Engineer: An aspartate on one of the target's strands lies right against the nanobody's CDR1 loop. The target is UPF0235 protein OCH239_11785 from Alphaproteobacteria, possibly just one domain of it.

The target sequence is: MKPPDLSHLAQPGSTLSLRVTPRASRDAVEETAAGLKVRVTAPPEDGKANAAVQKLLAKALGIAKTRLTLIAGQTSRDKVFRID

The starting nanobody is: QVQLQESGGGLVQPGGSLRLSCTASESIIPLELIGWYRQISGKERELVARIDIWVDRIDYSDSVKGRFTITRDNTKNTVYLQMNSLKRGDTAVYYCNARRRLYGKVRDIWGQGTQVTVSS

A model of the two together, with the target as the first chain:
Amino acid sequence: MKPPDLSHLAQPGSTLSLRVTPRASRDAVEETAAGLKVRVTAPPEDGKANAAVQKLLAKALGIAKTRLTLIAGQTSRDKVFRID
Amino acid sequence: QVQLQESGGGLVQPGGSLRLSCTASESIIPLELIGWYRQISGKERELVARIDIWVDRIDYSDSVKGRFTITRDNTKNTVYLQMNSLKRGDTAVYYCNARRRLYGKVRDIWGQGTQVTVSS
């Protein structure tokens, strides 16, 4: 399944607030009034969900994943990424 | 929408202590800034203490440095203001404030305020 086109959010220096659901049945990204809802199939342990979220978000934004820095929520379902 | 609820205000003697709490209706992690402002009667709202959640930086106004301490508990979505060595000049309505950045837009969220009165 192709992720949604979120390229309009890909401004350098901006931040994105996410609510993440790990261990989901499929990967998905949804833009909502309250921020991005992100589902990943990866488990939450050992940074696996964080890595999957970064990869999925980068694809939706149309940018290299190395431009995404997780700046808050390393161990929380509520996460903030910065676009470098 | 995130809502903020203050508690812990009241009447206290000079030299006394109070602890204010501000609980958010949702996680505070997406809130870029959260902290406390106060309004002394006849004056404009002024910063007291603020946490930049994302870089874990704390700012205090000069008038409260050394006397007030702001802390947070992310698991309870709560920020605390420990106020020690209170002075009559600290009498004010204390407001919790959060700044949220969402899709590049900045929004301020305010609590209803809690009265702190320092009087003998």

How do they meet?

Analyst: That aspartate is Asp78, contacted by the binder's Ser27, Ile29 and Pro30. CDR2 rests on neighboring strand residues, and CDR3 reaches the target's loop around Ala34. All structures and effects here are computed, with each effect drawn from a model's assessment of the predicted interface. Numbering runs sequentially along each chain, without an antibody scheme. Mutations are in the binder, and each mutant is compared with the baseline, the best design so far.

Engineer: What does Trp54→Tyr do in CDR2?

Analyst: It is predicted to be neutral, so Trp54 stays. Tryptophan lies against the target's Thr15, Ile71, Ala72 and Val80, and tyrosine keeps all but Ala72. A smaller aromatic ring apparently covers this largely nonpolar patch well enough.

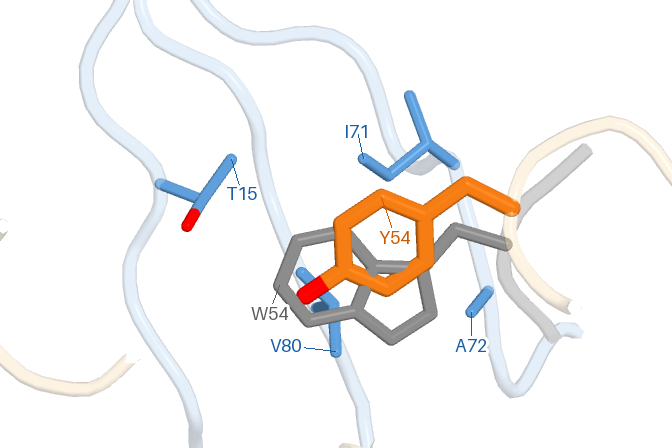
Trp54→Tyr beside the target's Thr15, Ile71, Ala72 and Val80, with the old side chain gray, the new one orange and target residues blue. Dashes in these pictures mark polar contacts in a single prediction; a bond that most other predictions lack is treated as absent in the text.

Engineer: And Pro30→Phe in CDR1?

Analyst: The calculation strongly favors it, and it becomes the baseline. Proline touches only the target's Asp78, whereas phenylalanine also reaches Ser17 and Leu18. Elsewhere, the binder's Arg100 gains a hydrogen bond to Ser17, and its Tyr103 meets the target's Leu16. The broad ring probably fills space over the strands and helps seat CDR3 as well.

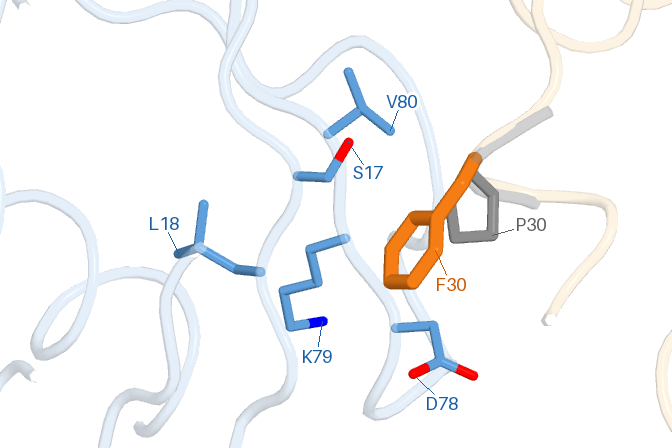
Pro30→Phe with the target's Ser17, Leu18 and Asp78.

Engineer: What about Ile53→Thr in CDR2?

Analyst: It ranks about the same and is not kept. Neither residue has a lasting contact with the target, which may be why exchanging a nonpolar branched side chain for a polar one matters little.

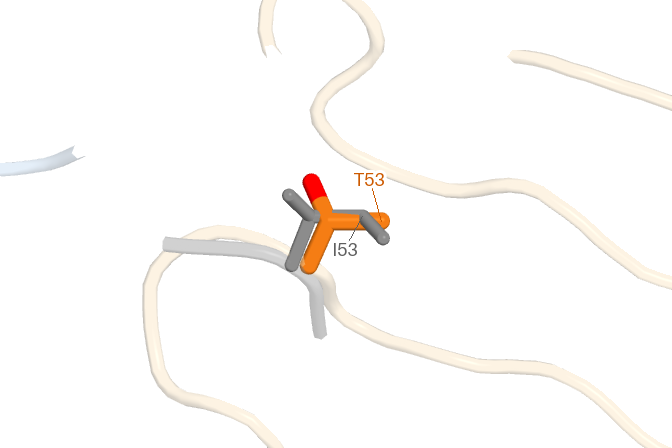
Ile53→Thr, with no target residue near enough to be drawn.

Engineer: Suppose Ile53→Pro comes with Leu102→Ile in CDR3.

Analyst: That mutant ranks far worse, and the model cannot place it reliably. In the baseline, Ile53 has no steady partner, while Leu102 leans on the target's Ala34. Proline restricts the backbone and could distort CDR2, but this mutant alone cannot separate the mutations.

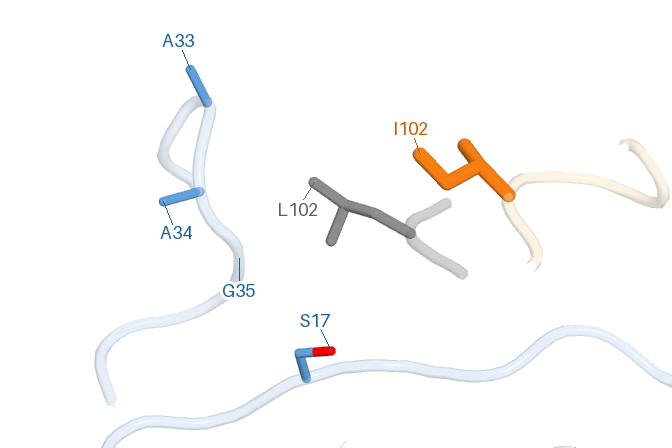
Leu102→Ile, laid onto the earlier design's pose, near the target's Ala33, Ala34 and Gly35.

Engineer: How does Arg100→Val with Leu102→Glu fare in CDR3?

Analyst: The pair is computed to be highly unfavorable, with no dependable binding mode. Arg100 hydrogen-bonds to the target's Ser17 and the backbone of Ala34, which valine's side chain cannot do. Glutamate also brings a charge to where leucine meets the nonpolar Ala34. Either could be responsible.

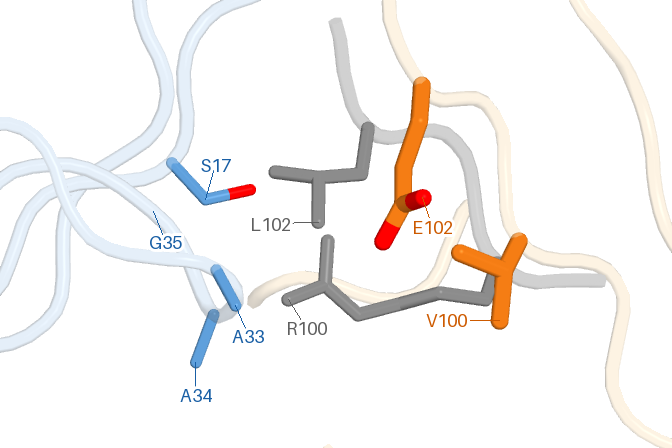
Arg100→Val and Leu102→Glu, laid onto the earlier design's pose, near the target's Ser17 and Ala34.

Engineer: What of Phe30→Leu together with Tyr103→Leu in CDR3?

Analyst: These are strongly disfavored by the calculation, and the placement becomes uncertain. Tyr103 normally nestles against the target's Leu9, Leu16, Gly35 and Leu36, and hydrogen-bonds to the backbone of Thr32 and Gly35. Leucine has neither its reach nor its hydroxyl. The ring over Ser17 and Leu18 disappears too, so the blame cannot be divided.

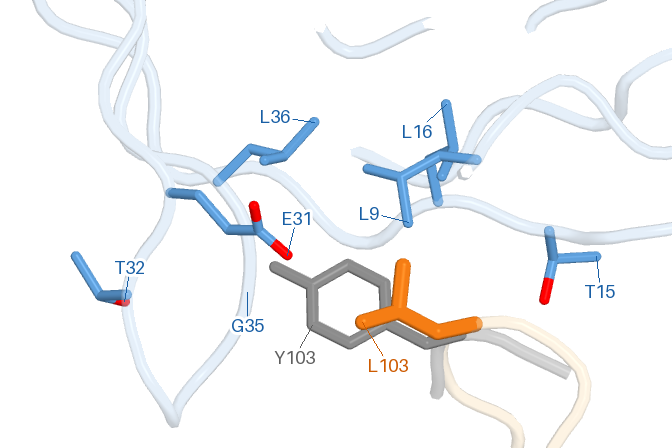
Tyr103→Leu among the target's Leu9, Leu16, Thr32, Gly35 and Leu36.

Engineer: And Leu102→Ile by itself?

Analyst: The prediction is neutral, leaving the baseline unchanged. Isoleucine rests on the target's Ala34 just as leucine does, so either shape seems to fit. That points to proline as the likely problem in the earlier pairing with Ile53→Pro.

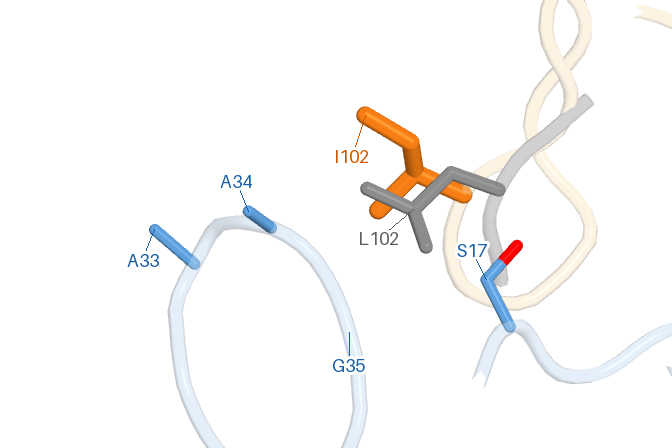
Leu102→Ile beside the target's Ala33, Ala34 and Gly35.

Engineer: What if Leu102→Ile is joined by its neighbor, Arg101→Thr?

Analyst: This mutant ranks better, and both mutations enter the baseline. Position 102 keeps its contact with the target's Ala34, and position 101 only grazes Thr15 and Ser17 as either residue. The binder's Tyr103 picks up the target's Glu31. Since Leu102→Ile alone is neutral, threonine probably makes the difference, by itself or with isoleucine. Its own contacts do not show why.

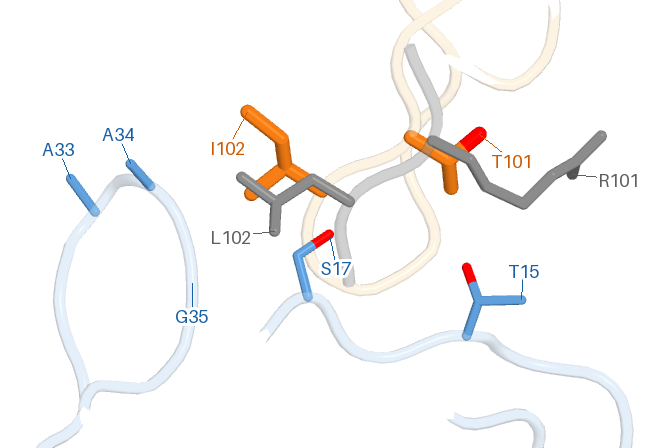
Arg101→Thr and Leu102→Ile near the target's Thr15, Ser17 and Ala34.

Engineer: How about Ser27→Thr with Phe30→Tyr in CDR1?

Analyst: They are predicted to be severely deleterious, and no reliable arrangement emerges. Ser27 hydrogen-bonds to the target's Asp78, and Phe30 lies against that residue, Ser17 and Leu18. An added methyl or hydroxyl might crowd this area, or the hydroxyl might be buried without a partner. Which mutation matters is unresolved.

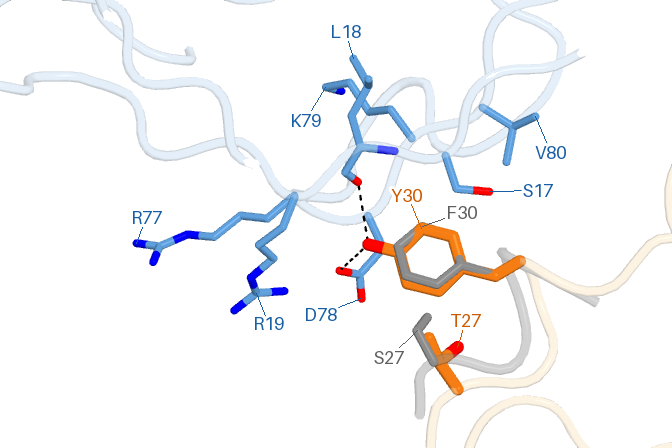
Ser27→Thr and Phe30→Tyr with the target's Ser17, Leu18, Arg19 and Asp78.

Engineer: What happens with Ser27→Gly and Tyr103→Phe?

Analyst: The mutant ranks much worse and has no trustworthy position on the target. Each mutation removes a hydroxyl: serine's at the target's Asp78, and tyrosine's near the backbone of Thr32 and Gly35. Lost hydrogen bonding is a plausible cause, although glycine may also loosen CDR1, and neither mutation is isolated.

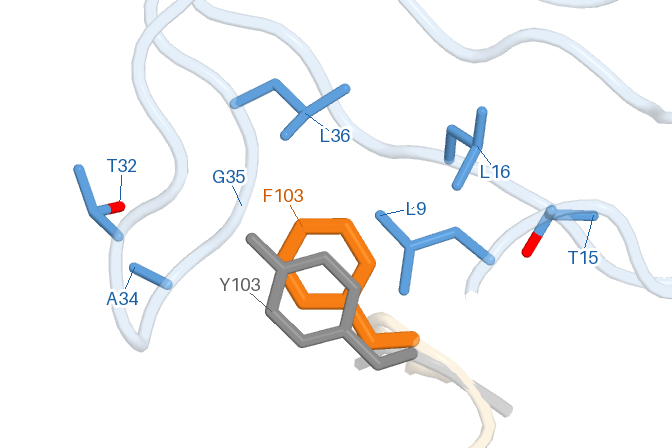
Tyr103→Phe with the target's Leu9, Leu16, Thr32, Gly35 and Leu36.

Engineer: Consider Ile29→Leu in CDR1 with Asp108→Asn in CDR3.

Analyst: The combination is computed to be favorable and becomes the baseline. Isoleucine sits against the target's Ala72, Gly73 and Asp78, while leucine only brushes those, along with Ser76 and Val80. Position 108 loses a negative charge but has no persistent target contact before or after. The contacts do not explain the gain, and neither mutation can take the credit alone.

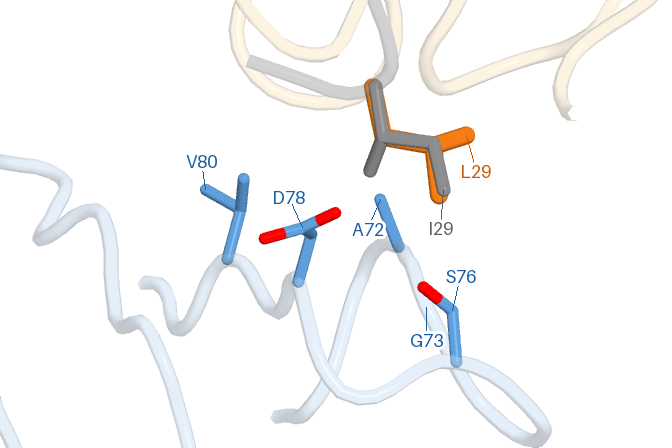
Ile29→Leu near the target's Ala72, Gly73, Ser76, Asp78 and Val80.

Engineer: What does Phe30→Leu do on its own?

Analyst: It is heavily disfavored by the calculation. Leucine retains the target's Asp78 but lets go of Ser17 and Leu18. The hydrogen bonds from the binder's Ser27 to Asp78 and from Arg100 to Ser17 vanish too. Leucine thus reproduces proline's limited reach, suggesting that being hydrophobic is not enough and that the ring supports contacts in both CDR1 and CDR3.

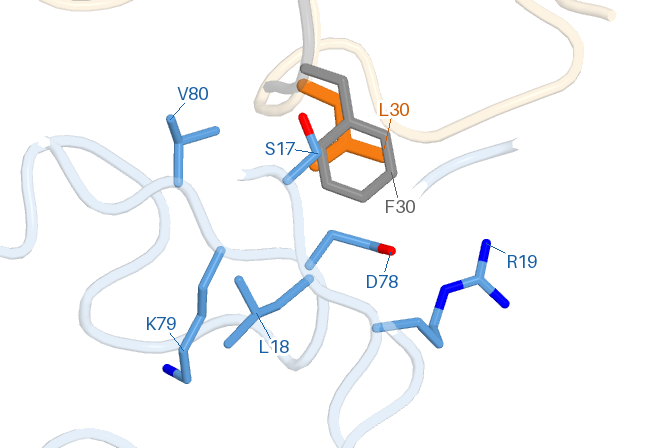
Phe30→Leu with the target's Ser17, Leu18 and Asp78.

Engineer: And Leu29→Tyr with Ile102→Tyr?

Analyst: A large deleterious effect is predicted, with the complex left poorly defined. Leu29 skims the target around Gly73, and Ile102 meets Ala34. Those small target residues may leave the backbone too close for a bulky ring, though either tyrosine could be the cause.

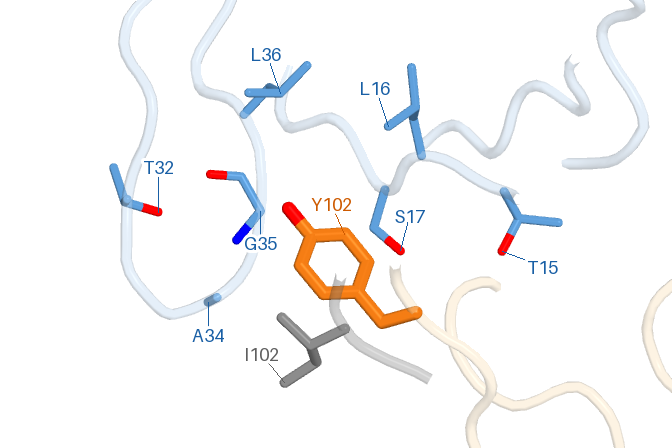
Ile102→Tyr near the target's Ser17, Thr32, Ala34 and Gly35.

Engineer: What about Tyr103→Gly?

Analyst: It ranks far worse, and the model finds no convincing fit. Tyrosine contacts the target's Leu9, Leu16, Glu31, Thr32, Gly35 and Leu36, with hydrogen bonds to the backbone of Thr32 and Gly35. Glycine removes the whole side chain and makes the loop more flexible. This single mutation supports reading Tyr103 as an anchor, without separating the roles of ring and hydroxyl.

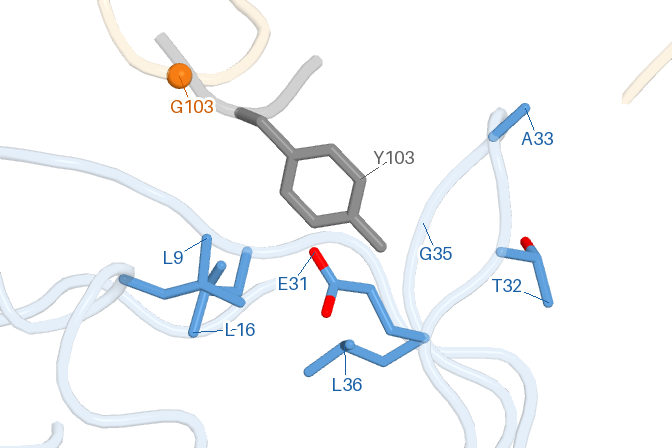
Tyr103→Gly, laid onto the earlier design's pose, with the target's Leu9, Leu16, Thr32, Gly35 and Leu36.

Engineer: How does Leu29→Lys turn out?

Analyst: It is computed to be very unfavorable, with no well-defined docking. Leucine's light contacts include the target's Asp78, which could in principle pair with lysine, but also Ala72, Gly73 and Val80. Holding a charge against that mostly nonpolar surface may cost more than a salt bridge could return.

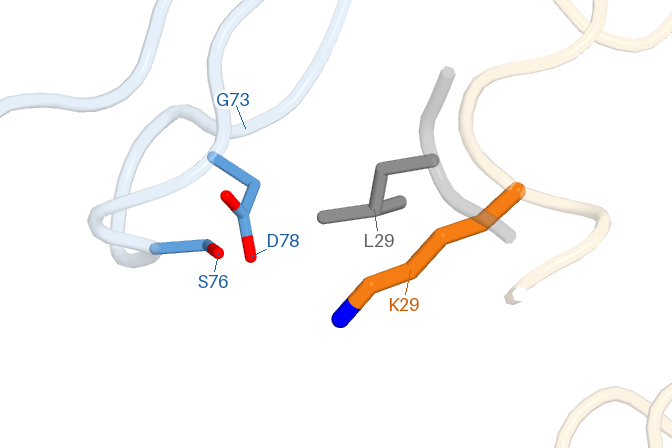
Leu29→Lys near the target's Gly73, Ser76 and Asp78.

Engineer: And Phe30→Glu?

Analyst: The calculation strongly disfavors it, and the binder's placement is unreliable. Glutamate gives up the ring that covers the target's Ser17 and Leu18, and would put a negative charge beside Asp78. Lost packing and repulsion probably both contribute.

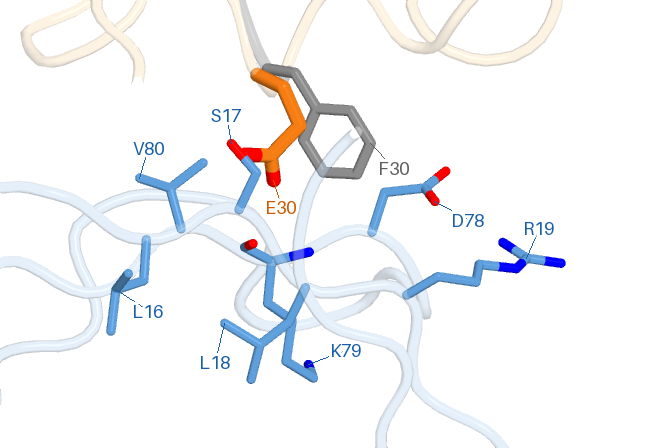
Phe30→Glu, laid onto the earlier design's pose, with the target's Ser17, Leu18, Arg19 and Asp78.

Engineer: Which design is best overall?

Analyst: The one carrying Ile29→Leu, Pro30→Phe, Arg101→Thr, Leu102→Ile and Asp108→Asn. It ranks far better than the start, although its predicted interface is only moderately confident.

Its sequence is: QVQLQESGGGLVQPGGSLRLSCTASESILFLELIGWYRQISGKERELVARIDIWVDRIDYSDSVKGRFTITRDNTKNTVYLQMNSLKRGDTAVYYCNARRTIYGKVRNIWGQGTQVTVSS

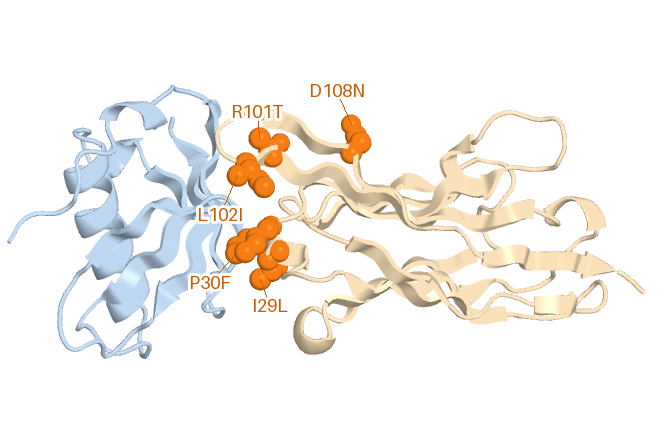
The whole final complex, with the target pale blue, the binder pale orange and side chains that differ from the start as orange spheres.

Engineer: So what does this target want from a binder?

Analyst: The predictions favor aromatic anchors at binder positions 30 and 103: phenylalanine across the target's Ser17, Leu18 and Asp78, and tyrosine among Leu9, Leu16 and Leu36, bonded to the backbone of Thr32 and Gly35. The best design also keeps hydrogen bonds from Ser27 to Asp78 and from Arg100 to Ser17 and the Ala34 backbone, though those binder residues change only in paired mutants. Position 54 accepts tryptophan or tyrosine, and positions 29 and 102 suit leucine or isoleucine. Threonine at 101 and asparagine at 108 are favored within their pairs.

The predictions argue against leucine or glutamate at 30, lysine at 29 and glycine at 103. With less certainty, they also discourage proline at 53, glutamate at 102, tyrosine at 29 or 102, and even conservative changes to Ser27, Phe30 and Tyr103.